The target is polyhydroxybutyrate depolymerase from Thermomonosporaceae.

Target sequence: MKIAARAATIVVTLLATLGAHPLPAGASDDAPGTSRHTIAMGDWNRPYLLHLPPERRSGEPLPLVVALHGGLNDPEYVRNQSGLDEAADAAGYAVAYPEGLLGTWNAGACCWFARWTGVDDVAFLDALIDTLVEQRVADPHRIFVTGFSNGGGMAYRYACERSARVAGIAVVSGALAIGCTPGHPTSVLAFHGTWDPSVPYHGGGNMDADVKFPFFSVQVTMEYWRWLNKLPALSWPVPGGPDGCVGTGPGPLLVALCTEQQGGHEWPAYASDLILDFFTARPSLPKTT

Starting minibinder sequence: SEELIEELSGIIAEMDDDEKAKAREVLKITKKFESGDPDDDEELQKRLLELFKTLSPKVTYVIKEVASEPDVLEAIDDVIDEIDES

Predicted complex (target, then binder):
Amino acid sequence: MKIAARAATIVVTLLATLGAHPLPAGASDDAPGTSRHTIAMGDWNRPYLLHLPPERRSGEPLPLVVALHGGLNDPEYVRNQSGLDEAADAAGYAVAYPEGLLGTWNAGACCWFARWTGVDDVAFLDALIDTLVEQRVADPHRIFVTGFSNGGGMAYRYACERSARVAGIAVVSGALAIGCTPGHPTSVLAFHGTWDPSVPYHGGGNMDADVKFPFFSVQVTMEYWRWLNKLPALSWPVPGGPDGCVGTGPGPLLVALCTEQQGGHEWPAYASDLILDFFTARPSLPKTT
Amino acid sequence: SEELIEELSGIIAEMDDDEKAKAREVLKITKKFESGDPDDDEELQKRLLELFKTLSPKVTYVIKEVASEPDVLEAIDDVIDEIDES
Repeated sequence: MKIAARAATIVVTLLATLGAHPLPAGASDDAPGTSRHTIAMGDWNRPYLLHLPPERRSGEPLPLVVALHGGLNDPEYVRNQSGLDEAADAAGYAVAYPEGLLGTWNAGACCWFARWTGVDDVAFLDALIDTLVEQRVADPHRIFVTGFSNGGGMAYRYACERSARVAGIAVVSGALAIGCTPGHPTSVLAFHGTWDPSVPYHGGGNMDADVKFPFFSVQVTMEYWRWLNKLPALSWPVPGGPDGCVGTGPGPLLVALCTEQQGGHEWPAYASDLILDFFTARPSLPKTT
Repeated sequence: SEELIEELSGIIAEMDDDEKAKAREVLKITKKFESGDPDDDEELQKRLLELFKTLSPKVTYVIKEVASEPDVLEAIDDVIDEIDES
């Protein structure tokens, strides 16, 4: 079964991508709302959407969420699916929505075009974050990544390979698709439906899996992250979360899982507010000494 | 696949010769990787990436719609036939 959903037919979007321009060097884009941009990646440009909250002081860097769409989706799809603009406005965050290669992310053992080509999506996210930090949009000590499905796997990959750059991640209906030995602890919040037909809650694979490396269950993945972070078992309620959310308890690091009983392959309506609360409660990344 | 071709036939008819050639090549590579192991052909992986850097929005849309089909291999064959007939 393909993970990709056939979304509502939107044929009109072809023209919207032709006018995108990179931000000028040294210029600050302080206007609230959502705008289109590109990142130069050698001989190639990769697009992203940037959402800025109202009430931003000019030139003041913000905490940043990088939000990764699902496989064969696009930035507008996850923006609408998640409602992250509204949650980020309420919390004072910038949100970046980068576009995967033909709507896909190279999360390791998955998925599709990005995996097949070996495109370096970790380097892409590095370049995006570096650009936003240089422009003083993003605070380098307050970088967070979230993602849906294939993009959730990419959020895991980024935390595994860039653990020192990320203050926390939130994964919605995604799977860990690489070997993971991060150099720094990372807080993780995961959401997963027990009836997810695309990324099974209990593991195995309908996520365009190469037969080499089946995906772990979300529970095994959470046990691995708590073990890496040296945290206790998931037995505590998550502040502000529904009853299906359990975490490792109070402290600067948190590993938590929100189980959606009888839930499908979806972004829960409450998730984005809880994600931003979770991110806001994370300590800032330390300065280099 | 009849619904897919009905959806895509107009877009395919608007493709120029370069777009049709790239779409055909991408779909043939996609078919090979869907039925085989992409790790076995590093040169084809590199070729696919170079093609992806140059696709028009029309070609990109068609490829993504094909990849979203429940039977991707059948969808590839049907769309290649439509390109060849246009």

All structures and outcomes described here are computed predictions, untested by experiment.

## Mutant 1

Gln45→Phe/Lys64→Arg/Glu69→Ser is assessed first, and its predicted binding is far weaker than that of the starting design, the initial template. In the template, binder Lys64 rests against target Leu72 and Leu102, binder Gln45 grazes target Trp116 and Thr117, and binder Glu69 has no stable partner. The mutant cannot be placed reliably on the target, so contacts do not explain the loss.

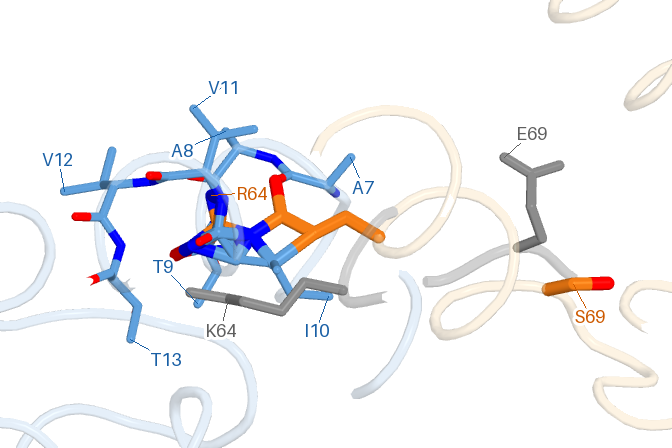
Lys64→Arg/Glu69→Ser is shown with target residues Ala7 to Thr13, with old side chains gray, new ones orange and the target blue. Here and below, any dashes link polar atoms that lie close in one sampled model; the text goes by what most predictions agree on, which may be fewer bonds.

## Mutant 2

For Lys53→Met/Lys64→Trp/Ala67→Glu, modelled engagement of the target wanes sharply. In the template, binder Lys53 forms a salt bridge with target Asp43, and binder Ala67 lies against target Leu72 and Phe113. No dependable pose emerges, but removing an ion pair and placing a carboxylate beside nonpolar groups are both plausible costs.

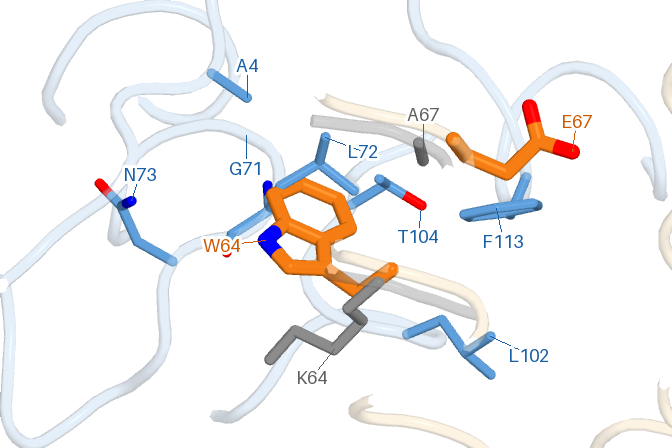
Lys64→Trp/Ala67→Glu is overlaid on the template's pose near target Leu72, Leu102 and Phe113.

## Mutant 3

In a word, the prediction for Phe33→Leu/Leu55→Phe/Ser68→Leu is worse. The template's Phe33 meets target Trp116, its loop residue Leu55 meets target Leu102, and its Ser68 skims target Leu72. Lost aromatic packing or a crowded loop could be responsible, although the mutant's placement is too uncertain to tell.

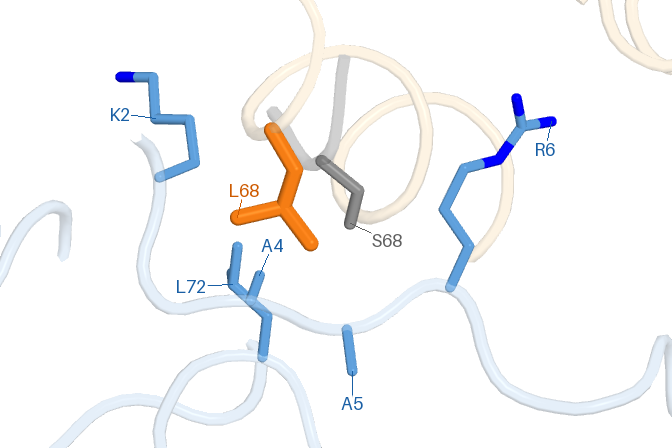
Ser68→Leu is overlaid on the template's pose near target Ala4, Ala5 and Leu72.

## Mutant 4

Gln45→Thr/Lys58→Phe/Lys64→Tyr in the binder is predicted to disfavor binding strongly. Binder Lys58 has no lasting contact to lose, and the new contacts cannot be modelled with confidence. All three large losses so far replace binder Lys64, which suggests, without isolating it, that its fit against target Leu72 and Leu102 matters.

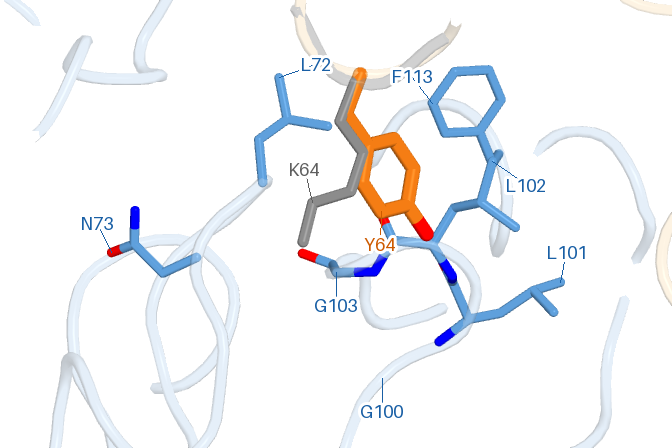
Lys64→Tyr is overlaid on the template's pose near target Leu72, Asn73 and Leu102.

## Mutant 5

For Gln45→Gly, the computed affinity improves greatly, and this mutant becomes the template. Like the glutamine, the glycine in the binder's third helix only brushes target Trp116 and Thr117, while binder Pro38 loses its packing against that tryptophan. No new contact explains the gain; removing the side chain may let the helix settle more comfortably against the target.

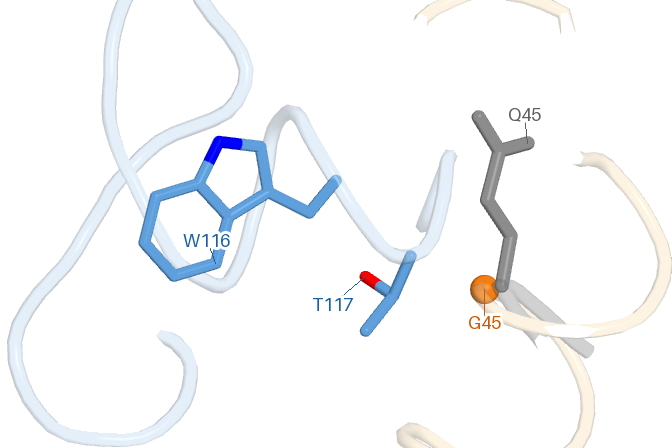
Gln45→Gly is shown with target Trp116 and Thr117.

## Mutant 6

Compared with the template, Asp41→Pro/Ala67→Met/Ser68→Lys produces tighter predicted binding, and all three replacements are carried forward. In the binder's fourth helix, Met67 keeps the alanine's partners, target Leu72 and Phe113, and also reaches target Trp112, as suits a long, flexible, nonpolar side chain. Binder Lys68 leans on target Leu72 more fully than serine does, and binder Pro41 gains a glancing contact with target Trp116. Added packing may account for the gain, but the pose also shifts, and no single replacement can be credited.

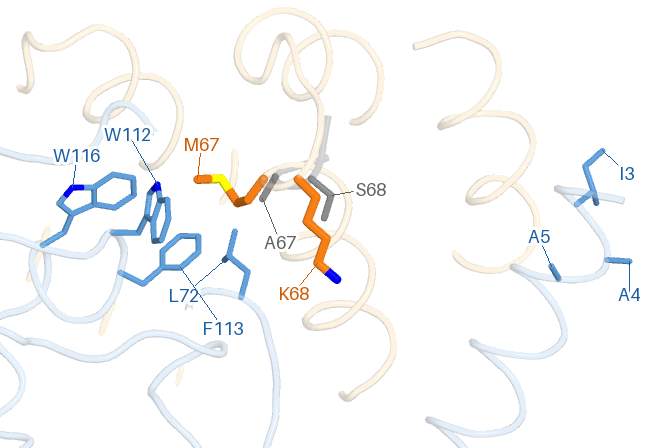
Ala67→Met/Ser68→Lys is shown with target Leu72, Trp112 and Phe113.

## Mutant 7

The mutant assessed here is Pro41→Leu/Phe52→Tyr/Thr60→Trp, whose modelled binding is far weaker than the template's. Binder Phe52 sits among target Leu101, Leu102, Phe113 and Thr117; tyrosine keeps the leucines but trades the other two for target Trp44. Binder Trp60 presses on target Leu102, which binder Ile63 leaves, while binder residue 41 remains marginal. The pose shifts, perhaps because the added bulk cannot be accommodated.

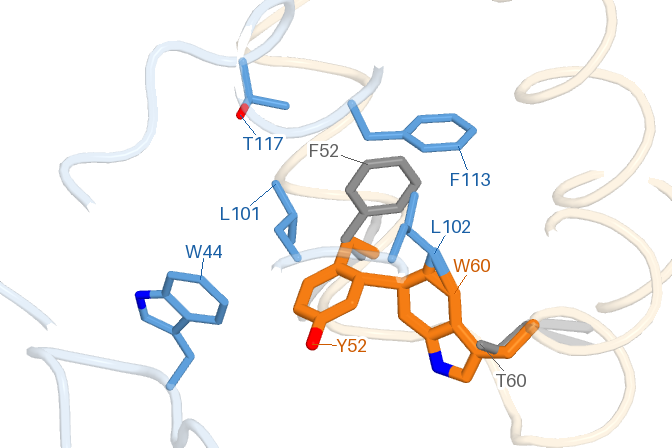
Phe52→Tyr/Thr60→Trp is shown with target Trp44, Leu101, Leu102 and Phe113.

## Mutant 8

With Glu7→Gln/Phe33→Ile/Lys53→Asp, predicted engagement falls steeply. Salt bridges disappear between binder Glu7 and target Arg6 and between binder Lys53 and target Asp43, although binder Asp53 and Ile33 still meet target Trp44 and Trp116, respectively. Binder Phe52 and Ile63 also lose some packing. Reversing a charge near an acidic target residue is a likely contributor.

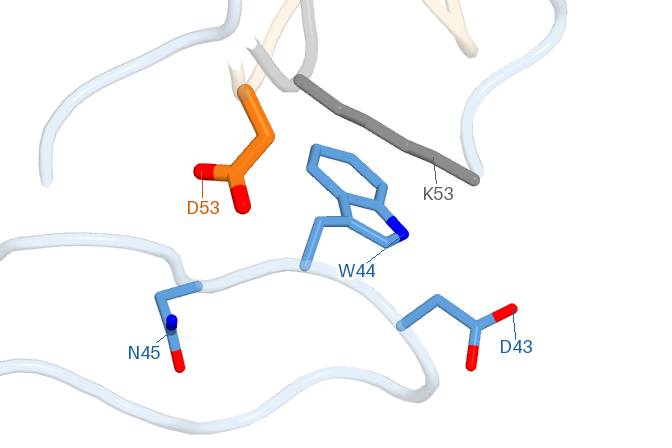
Lys53→Asp is shown with target Asp43, Trp44 and Asn45.

## Mutant 9

Summed up in a word, Glu3→Arg/Phe52→Ala/Tyr61→Arg is predicted to be better, and it becomes the template. Binder Ala52 retains target Leu101 and Leu102 but gives up target Phe113 and Thr117. Binder Leu48 now reaches that phenylalanine, while binder Ile63 loses target Leu102. Neither arginine has a stable partner, and binder Tyr61's contact with target Ile10 is gone. The small alanine may allow favorable repacking, though its effect is not isolated.

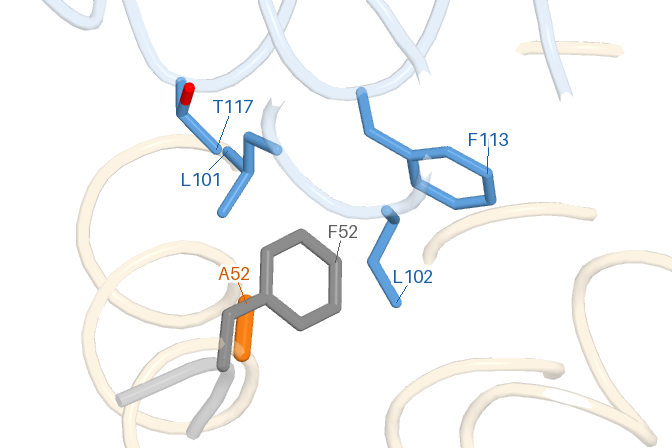
Phe52→Ala is shown with target Leu101, Leu102, Phe113 and Thr117.

## Mutant 10

Gly45→Met/Leu48→Val/Ile63→Phe, within the binding region, is expected to disfavor binding heavily. The template's Leu48 spans target Phe113, Trp116 and Thr117, and its Ile63 meets the same phenylalanine. Without a reliable pose, one can only infer that shortening the leucine while enlarging the other two residues spoils this fit.

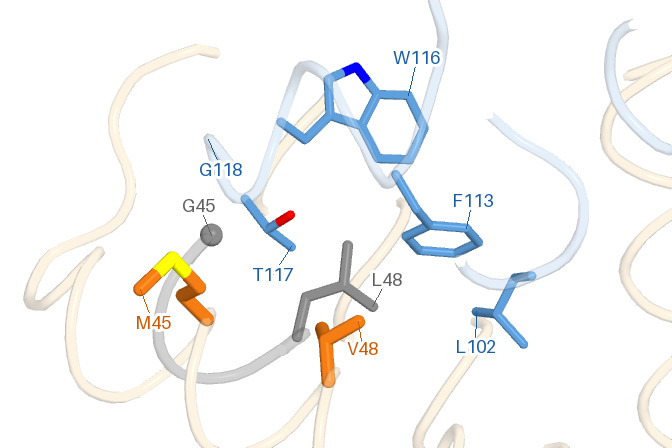
Gly45→Met/Leu48→Val is shown with target Phe113, Trp116 and Thr117.

## Mutant 11

For Glu34→His/Gly45→Leu/Thr60→Ala, the predicted affinity declines. Binder His34 keeps the glutamate's contact with target Trp116, and binder Leu45 now lies against that ring while binder Leu48 loses it, suggesting that a side chain here displaces a useful neighbor. Binder Ala60 also retains little of the threonine's packing against target Leu102.

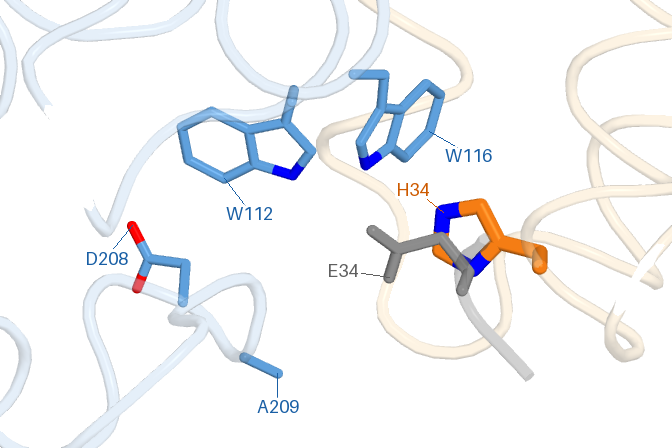
Glu34→His is shown with target Trp112, Trp116, Asp208 and Ala209.

## Mutant 12

Relative to the template, Phe33→Trp/Pro38→Val/Leu48→Val produces looser modelled binding. Binder Trp33 stays on target Trp116 and adds a hydrogen bond to target Asp210, but binder Val38 loses the proline's contact with that aspartate. Binder Val48 keeps only target Thr117. The lost packing, notably against target Phe113 and Trp116, appears to outweigh the new bond.

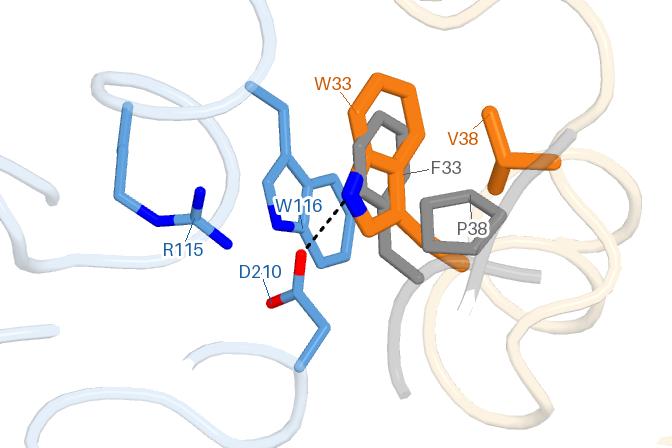
Phe33→Trp/Pro38→Val is shown with target Arg115, Trp116 and Asp210.

## Mutant 13

Here Leu48→Tyr/Ala52→Leu/Lys68→Leu is assessed, and its computed binding is far weaker than the template's. All three positions keep their partners, and binder Leu52 adds target Phe113. Elsewhere, binder Ile63 and Met67 gain packing, but binder Thr60 leaves target Leu102 and binder Glu50 approaches the like-charged target Asp43. Crowding and repulsion may contribute, although the contacts hardly explain so large a loss.

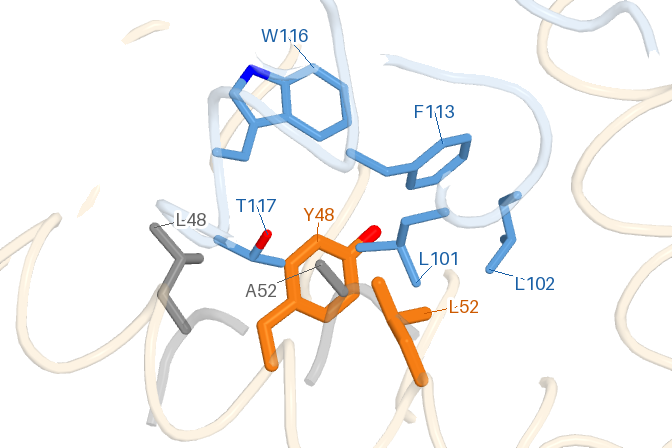
Leu48→Tyr/Ala52→Leu is shown with target Leu101, Leu102, Phe113 and Trp116.

## Mutant 14

With Pro38→His, predicted engagement persists essentially unchanged, and the template is retained. The proline, in a binder loop, rests against target Asp210, whereas histidine scarcely reaches it. This contact therefore seems to contribute little.

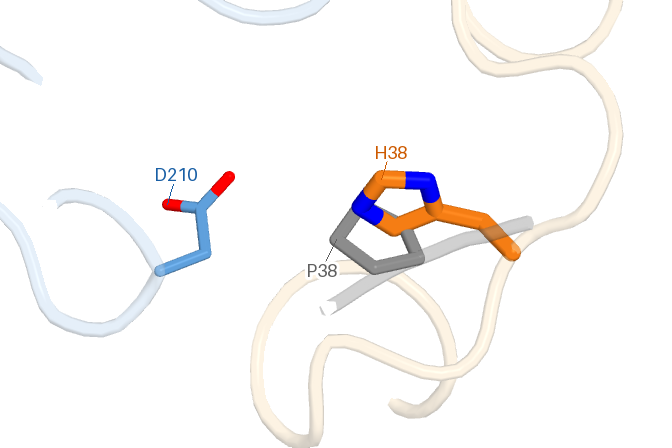
Pro38→His is shown with target Asp210.

## Mutant 15

For Ala52→Leu/Ile63→Val/Lys64→Gly, the one-word prediction is worse. Binder Gly64 forfeits the lysine's packing against target Leu72 and Leu102 and its hydrogen bond to the backbone of target Asn73. Binder Val63 keeps target Phe113 and binder Leu52 gains it, but binder Leu48, Leu55 and Lys68 lose packing. Binder Glu50 again nears target Asp43, so this unfavorable pairing may follow from the leucine shared with mutant 13.

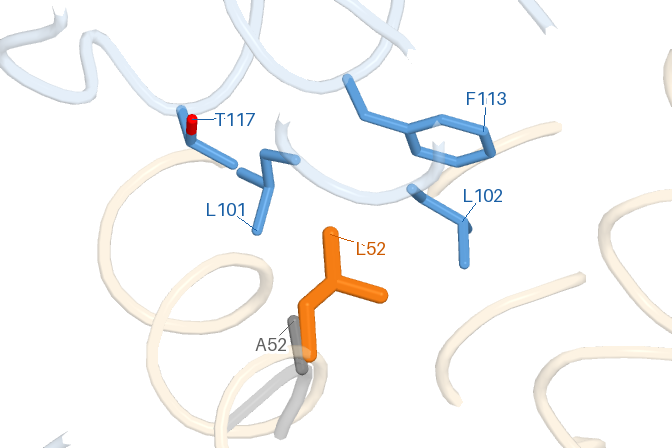
Ala52→Leu is shown near target Leu101, Leu102 and Phe113, with the template overlaid on the mutant's pose.

## Mutant 16

Thr30→Trp, in the binder's second helix, is predicted to disfavor binding. Both side chains contact target Trp116, but in the mutant binder Glu34 no longer does. Binder Val26 gains packing against target Phe113, and binder Lys68 a hydrogen bond to the backbone of target Leu72. These additions apparently fail to offset a disturbance caused by the bulky indole.

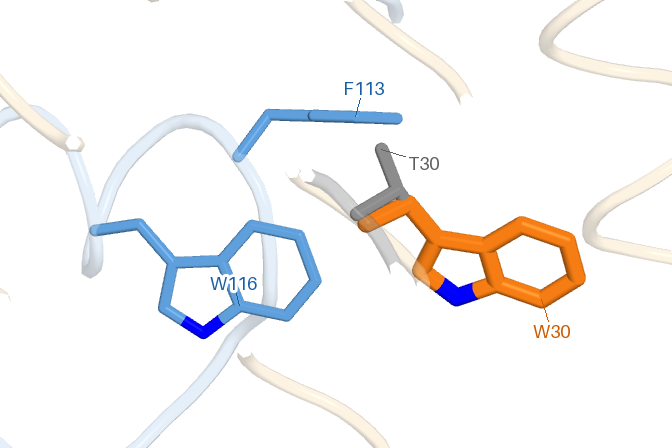
Thr30→Trp is shown with target Phe113 and Trp116.

## Mutant 17

For Leu49→Asn, the computed affinity holds roughly steady, and the template is unchanged. Binder Leu49 touches target Trp44 and Thr117, while asparagine keeps only the threonine. The position evidently tolerates a polar residue, and its contact with the tryptophan appears dispensable.

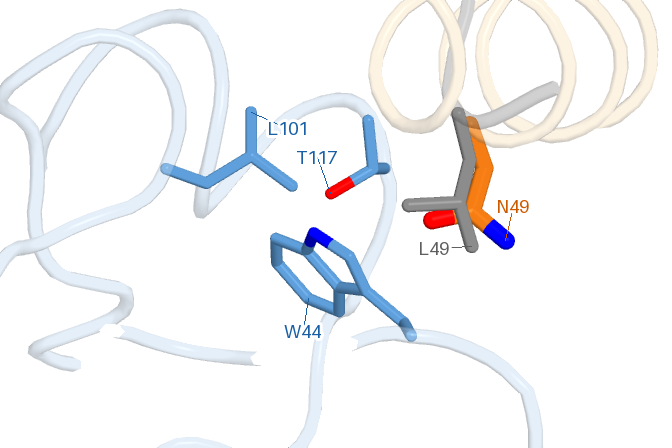
Leu49→Asn is shown with target Trp44, Leu101 and Thr117.

## The final design and the target's preferences

The best design is mutant 9, which is predicted to bind far better than the start, through a confidently modelled interface. It carries Glu3→Arg/Asp41→Pro/Gln45→Gly/Phe52→Ala/Tyr61→Arg/Ala67→Met/Ser68→Lys.

Final sequence: SERLIEELSGIIAEMDDDEKAKAREVLKITKKFESGDPDDPEELGKRLLELAKTLSPKVTRVIKEVMKEPDVLEAIDDVIDEIDES

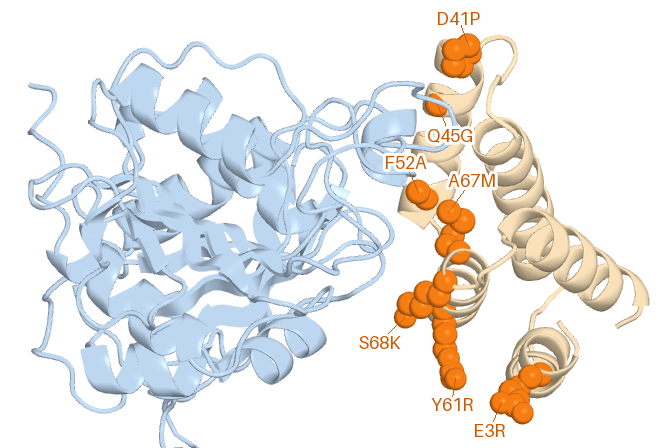
The final complex is shown with the target pale blue, the binder pale orange and side chains that differ from the start as orange spheres.

The predictions favor a binder that covers the nonpolar surface of target Leu72, Leu101, Leu102, Trp112, Phe113 and Trp116 without crowding it. In the binder's third helix, this means glycine at 45, the only gain traced to a single replacement, with leucine at 48, a small residue at 52 and lysine at 53 to pair with target Asp43. In its second helix, Thr30, Phe33 and Glu34 surround target Trp116. In its fourth, Thr60 and Ile63 supply compact packing, while Lys64, Met67 and Lys68 lay long, flexible chains against target Leu72, the first also hydrogen bonding to the target backbone. Most of these preferences are inferred from combined replacements.

Binder positions 38 and 49 each tolerate a polar replacement. The predictions disfavor tryptophan at binder position 30 and, less certainly, added bulk at 45 or 52, a shorter or larger residue at 48, loss of either Lys53 or Lys64, and acidic groups near target Asp43. Extra contacts alone do not ensure better predicted binding, particularly when they displace those of a neighbor.